User: My target is the enamine deaminase RidA from Alphaproteobacteria: MIEHLTFSDGPKRVGPFSHAVKSDTYLFVTGQMPTLENEPSKLVSNDIRDQTHQVIKNLSTVLKKSNVPWENIIFVRIYLVNFQDFDIVNKIYETYFSKDKLPARTCIGVTGLAVGASIEIDLIAKT

My starting nanobody is: QVQLQESGGGLVAAGGSLRLSCAASGNVDEIFATGWYRQAPGKERELVASINIVDKTKYADSVKGRFTISRDNAKNTVYLAMASLKPEDTAVYYCAAADFSNLGDFDDDDEENLYWGQGTQVTVSS

Here is the predicted structure of the unmutated complex.
């Protein structure tokens, strides 16, 4: 069974996508920008540290609204405009996960992200 | 700006329980972690427990199994439930918060970059 999840609140959608899609026991969460919850074209700041925290916050909101625990994340994809940010992002990222339950992960550099963001993250979780 | 207001401290007999509350106001959407520190007379302030925006918790070894930190997002409040209290838990308990604009980290003892409450006294009688 496939369920397309959209929420009236939380991170605003500005395009043709759902907040998440549930397929059987998996939840596929749309990539989140470091935007403020009610202002989808406004970055929290230009600082990569702030952006990383904000993306995590936005992902957490979608998971909570989907009734999926944070610890059920199984795969994470990180997209960076400036790959020199890798170590800073990793230091922040690791504070949000338990060392013995780290998800699988891909982190890659890209030429650009929407809204001029420096980081975007999407994820897959087990329901 | 973030303001923190602690409550729930007091005098309790050994083996008893208390629940501390930390209510946040101001720019609360920018908080990414909240925690409790304590400072006994003549001792250094120590981190007791923390919780972040994904509900990952940390505890000092001395309180693990007895204290529980939790969050009520609707009330912008973080709680510290303290059970099986011992006289050595006697201290002033301080709520602290880190937001996106702070460079502080609960793990690195960078207290200058945290928002702090005024503290609430917990006294455990023998």
């Amino acid at each position: 069974m496939i369920e397309h999840l959209t929420f009236s609140d939380g991170p605003k959608r500005v395009g043709p996508f759902s907040h998440a899609v549930k397929s059987d026991t998996y939840l596929f969460v749309t990539g989140q920008m470091p935007t403020l919850e009610n202002e989808p074209s406004k970055l929290v700041s230009n600082d990569i540290r702030d952006q990383t925290h904000q993306v995590i916050k936005n992902l957490s909101t979608v998971l909570k609204k989907s009734n999926v625990p944070w610890e059920n994340i199984i795969f994470v994809r990180i997209y960076l405009v400036n790959f020199q940010d890798f170590d800073i992002v990793n230091k922040i990222y690791e504070t949000y996960f338990s060392k013995d339950k780290l998800p699988a992960r891909t982190c890659i550099g890209v030429t650009g992200l929407a809204v001029g963001a420096s980081i975007e993250i999407d994820l897959i979780a087990k329901t | 700006q973030v303001q923190l207001q602690e409550s729930g401290g007091g005098l309790v007999a050994a083996g008893g329980s208390l629940r501390l509350s930390c209510a946040a106001s101001g720019n609360v959407d920018e908080i990414f972690a909240t925690g409790w520190y304590r400072q006994a007379p003549g001792k250094e302030r120590e981190l007791v427990a923390s919780i972040n925006i994904v509900d990952k918790t940390k505890y000092a070894d001395s309180v693990k199994g007895r204290f529980t930190i939790s969050r009520d997002n609707a009330k912008n409040t973080v709680y510290l439930a303290m059970a099986s209290l011992k006289p050595e838990d006697t201290a002033v308990y301080y709520c602290a918060a880190a937001d996106f604009s702070n460079l502080g980290d609960f793990d690195d003892d960078d207290e200058e970059n945290l928002y702090w409450g005024q503290g609430t006294q917990v006294t455990v009688s023998s």

Where does it sit?

Model: On a mostly helical surface of RidA, spanning R49 to K64 and I88 to Y96, plus W70 and loop residues V44, F97 and S98. Numbering is sequential along each chain, not by an antibody scheme. All structures and outcomes here are computed, not measured.

User: Is the K56V nanobody, changed in CDR2, a better binder?

Model: Yes, it is predicted to be better. Lysine hydrogen-bonded to the backbone of RidA's T95 and F97; valine gives that up but still packs against Y96 and F97. A compact hydrophobic group may suit these rings better. This mutant becomes the parent.

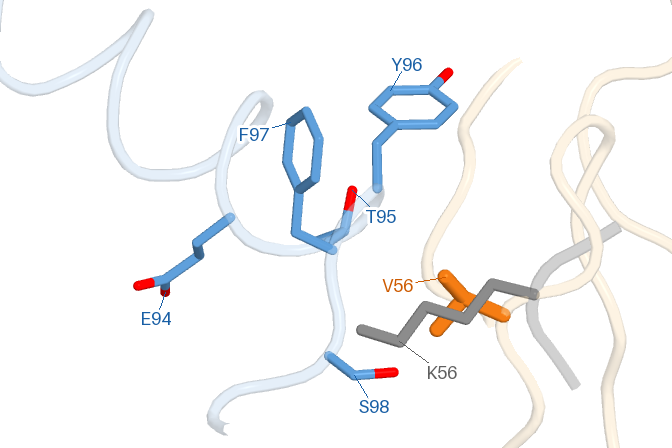
K56V near RidA's T95, Y96 and F97, with the old side chain gray, the new orange and target residues blue. Throughout, dashed lines are the polar contacts of just the one model drawn; the text follows the consensus of the predictions, so the two can differ.

User: Would V56Y leave binding unaffected?

Model: No, predicted binding drops sharply, with no reliable placement on RidA. The rigid ring may not fit where valine meets the target's Y96 and F97. Valine stays.

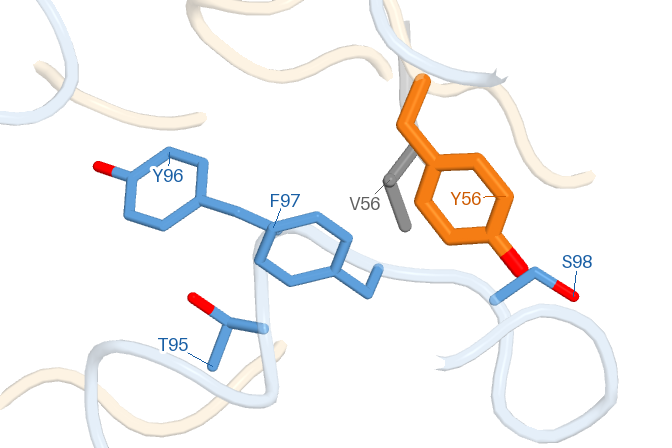
V56Y near RidA's Y96 and F97.

User: Is complex formation favoured or disfavoured by F32H, in CDR1?

Model: Favoured, the predictions say. Phenylalanine lay against RidA's H53, Q54 and K57. Histidine keeps the H53 contact and hydrogen-bonds to Y96, so a polar ring seems to suit this spot. The nanobody's F100 also gains packing on Q54, and its L103 on I92 and T95. This is the new parent.

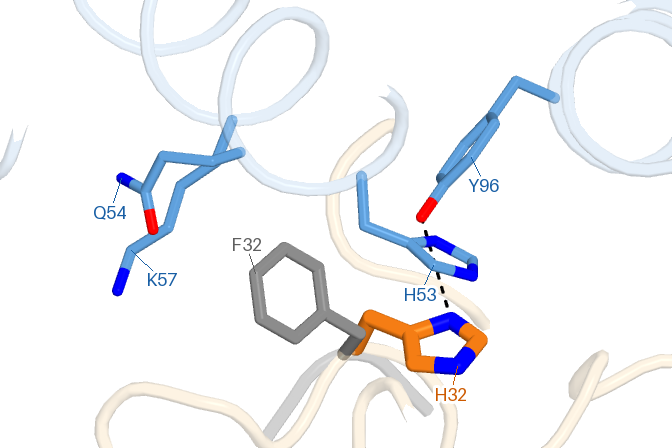
F32H among RidA's H53, Q54, K57 and Y96.

User: Does N52Y, in CDR2, improve on that parent?

Model: No, it is predicted to be far poorer, and its position is uncertain. Asparagine hydrogen-bonds to RidA's T95 backbone and rests against Y96; tyrosine probably cannot reproduce that close fit.

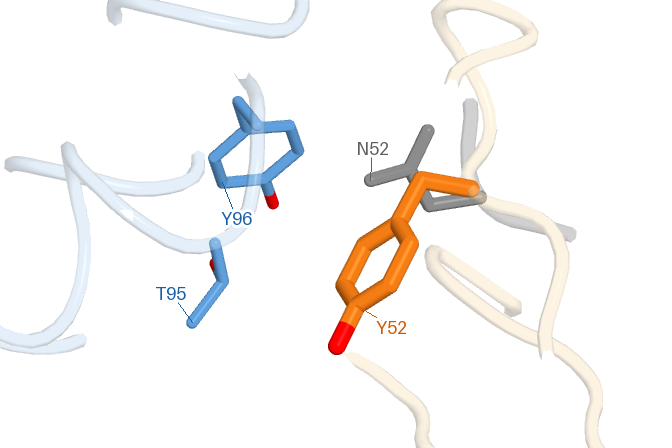
N52Y beside RidA's T95 and Y96.

User: Is binding unchanged by I53V/D105N, in CDR2 and CDR3?

Model: No, it is expected to fall steeply, and no dependable complex emerges. The parent's I53 packs against RidA's K57 and Y96, while its D105 only grazes T95. This pair alone cannot show which substitution matters.

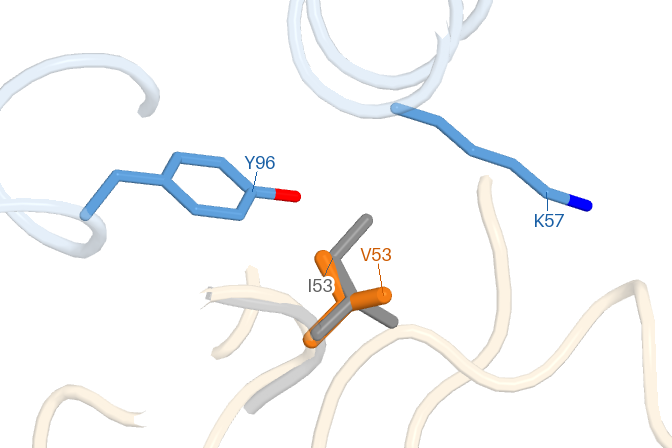
I53V beside RidA's K57 and Y96.

User: Does I53Y/L103W favour the complex?

Model: It strongly disfavours it in the predictions, leaving no credible arrangement. Larger rings replace both I53 and CDR3's L103, which lies against RidA's K91, I92 and T95. Either could cause crowding.

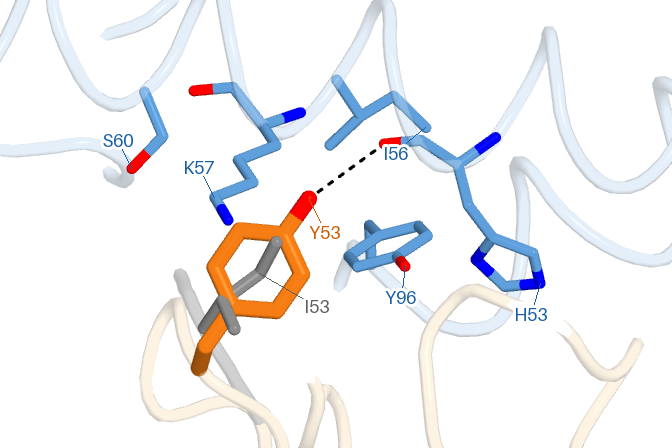
I53Y among RidA's H53, I56, K57, S60 and Y96.

User: Is the CDR2 mutant I53L/V54M a better binder?

Model: No, it is predicted to be much poorer, without a trustworthy docking position. The parent's I53 and V54 together cover RidA's K57, W70 and Y96. Both replacements are hydrophobic, so shape probably matters at one position or both.

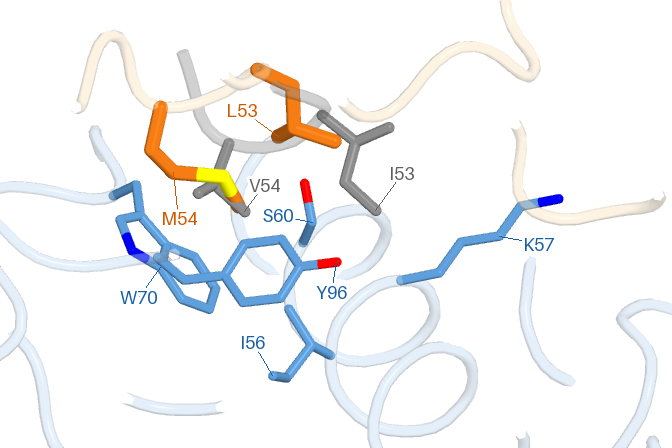
I53L/V54M near RidA's K57, W70 and Y96.

User: Would N102G, in CDR3, leave binding as it is?

Model: Yes, predicted binding is essentially unaffected. Asparagine only brushed RidA's H53, whereas glycine's backbone hydrogen-bonds to it. The nanobody's S101 and L103 gain contact with R49, but its H32 loses the bond to Y96 and L103 leaves T95. These changes may cancel. The parent keeps N102.

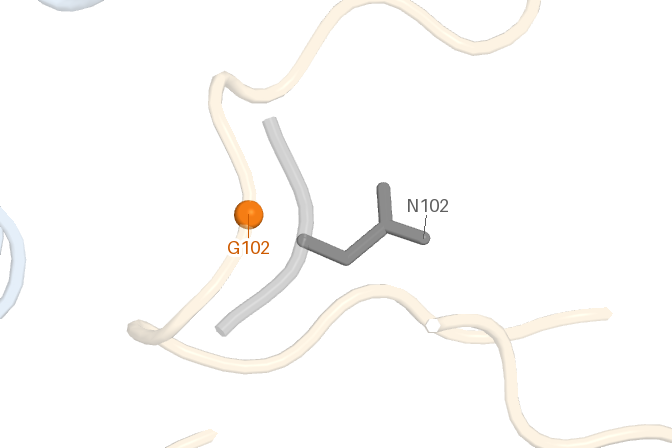
N102G, with no target residue close enough to draw.

User: Is the complex favoured by I53V alone?

Model: It is heavily disfavoured in the predictions. Packing on RidA's K57 and Y96 gives way to a backbone hydrogen bond with K64, suggesting a shifted fit. Removing a single methyl group is thus enough to account for the I53V/D105N result.

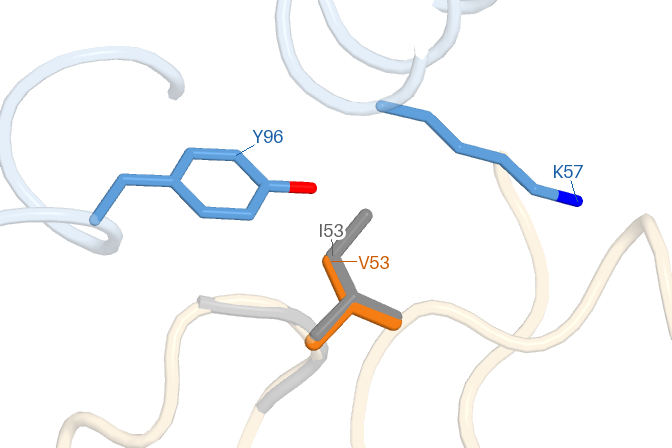
I53V with RidA's K57 and Y96.

User: Does D29W, in CDR1, make a better binder?

Model: No, a far poorer one is predicted, with no convincing placement. D29 hydrogen-bonds to RidA's K57 through its backbone, which tryptophan could also do. The cause may be bulk or the loss of negative charge near that lysine.

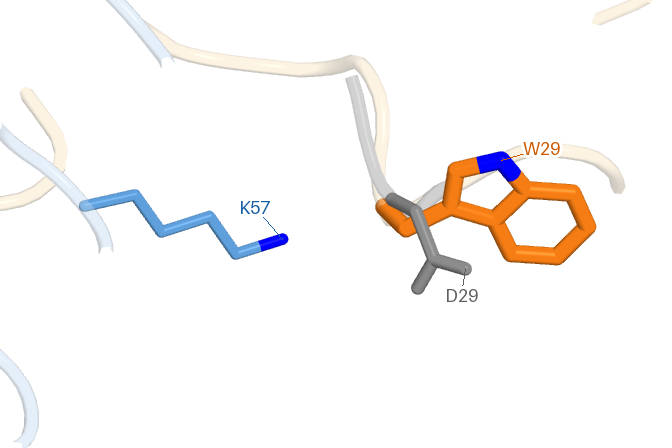
D29W beside RidA's K57.

User: Would D29F leave binding unaffected?

Model: No, computed binding plunges, and the placement is again unreliable. Both aromatics fare badly, suggesting that a small, acidic residue better supports the backbone contact with RidA's K57.

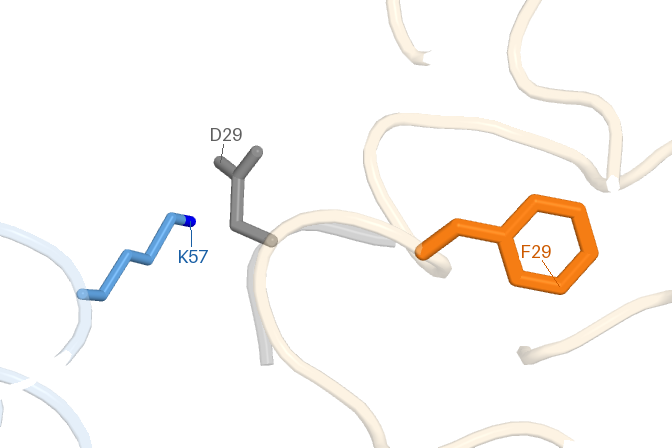
D29F near RidA's K57, with the mutant laid onto the parent's pose.

User: Is complex formation favoured or disfavoured by D105P?

Model: Strongly disfavoured, as modelled. Proline packs on RidA's T95, which aspartate hardly reached. The nanobody's H32 loses its Y96 bond and L103 moves from T95 to R49, but that also happened with N102G, so contacts don't explain the drop. Proline may constrain CDR3 unfavourably.

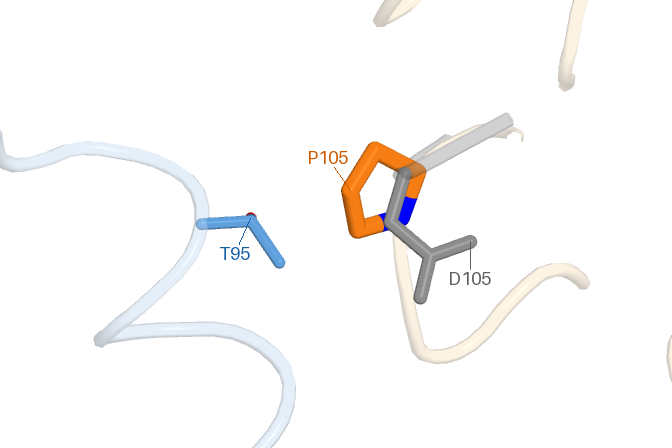
D105P beside RidA's T95.

User: Does N52S beat the parent?

Model: No, it is predicted to be poorer. Serine still touches RidA's Y96 but loses the hydrogen bond to the T95 backbone, probably because it is too short. The nanobody's L103 also loses contact with T95.

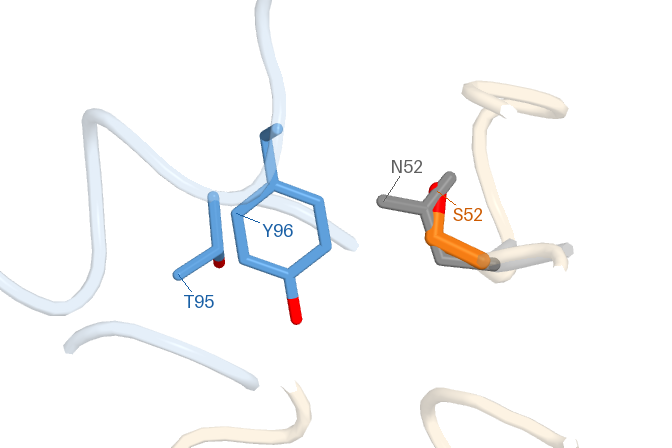
N52S beside RidA's T95 and Y96.

User: Is binding indifferent to N52D?

Model: No, predicted binding falls a long way. Aspartate keeps the packing on RidA's Y96 but loses the T95 bond, and surrounding contacts rearrange, with the nanobody's V56 leaving F97. It resembles asparagine in shape but cannot donate a hydrogen bond to a backbone carbonyl, and its charge may add a penalty.

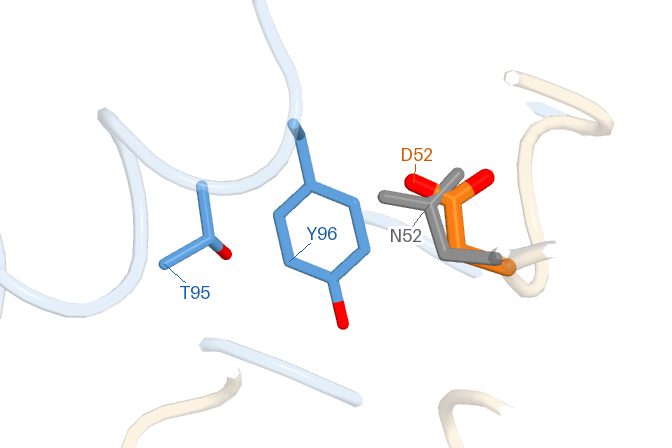
N52D beside RidA's T95 and Y96.

User: Does E30K/L103Y, in CDR1 and CDR3, favour the complex?

Model: Yes, it is predicted to. E30 scarcely reached RidA's V44, whereas K30 forms a salt bridge with D50. Y103 keeps leucine's packing on K91 and I92, and its T95 contact becomes a backbone hydrogen bond. The nanobody's H32 and N102 also gain hydrogen bonds to H53, and its D108 pairs with K91. Neither substitution can be credited separately. Both enter the parent.

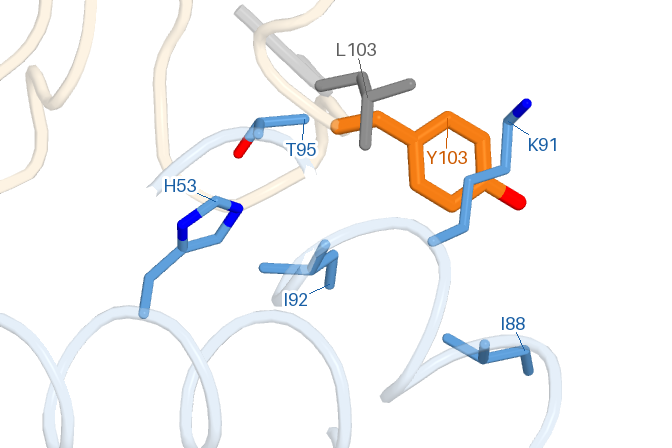
L103Y among RidA's H53, I88, K91, I92 and T95.

User: Is the CDR3 mutant G104L better than this parent?

Model: No, it is predicted to be far poorer. Glycine lightly touched RidA's T95; leucine finds no stable contact, and the nanobody's H32 and N102 lose their hydrogen bonds to H53. The loop may need glycine's small size or flexibility.

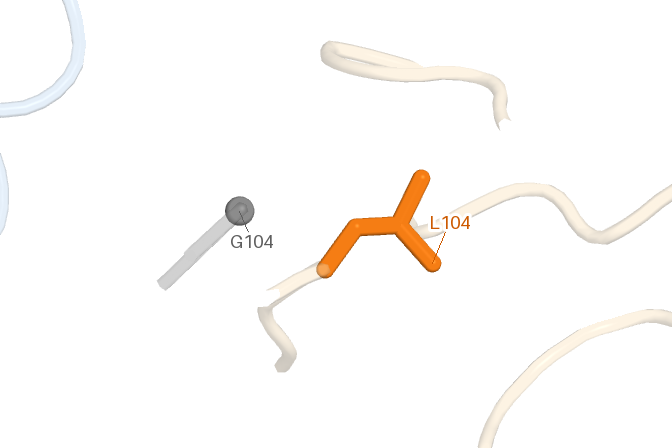
G104L, with the parent laid onto the mutant's pose and no target residue close enough to draw.

User: Which design is best overall?

Model: E30K/F32H/K56V/L103Y is predicted to bind far better than the start, although its modelled interface is only moderately confident.

Its sequence is: QVQLQESGGGLVAAGGSLRLSCAASGNVDKIHATGWYRQAPGKERELVASINIVDVTKYADSVKGRFTISRDNAKNTVYLAMASLKPEDTAVYYCAAADFSNYGDFDDDDEENLYWGQGTQVTVSS

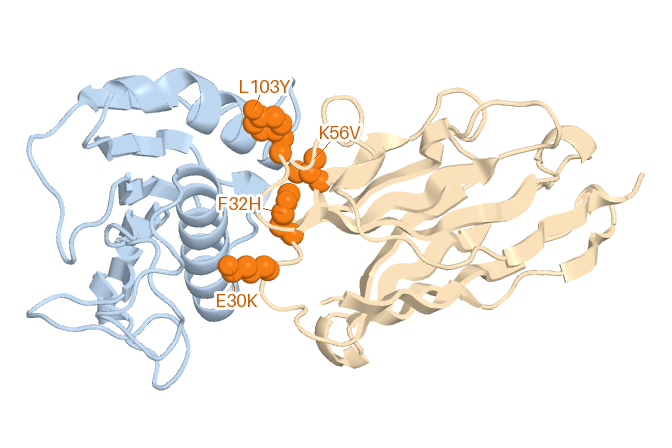
The final complex, with RidA pale blue, the nanobody pale orange and side chains differing from the start as orange spheres.

User: What does this target want from a binder?

Model: The predictions favour a closely fitted CDR2 around RidA's Y96: N52 bonding to the T95 backbone, I53 against K57 and Y96, V54 against W70, and a compact hydrophobic residue at 56 against F97. In CDR1, they favour D29 near the target's K57 and a polar ring, H32, bridging H53 and Y96.

K30, facing RidA's D50, and Y103, lying on K91 and I92, are favoured as a pair. The nanobody's F100 covers V44, D50, H53 and Q54, and its D108 pairs with K91, though neither was varied. Position 102 tolerates glycine.

The predictions argue against aromatics at nanobody positions 29, 52 and 56, serine or aspartate at 52, shortening I53, leucine at 104 and proline at 105.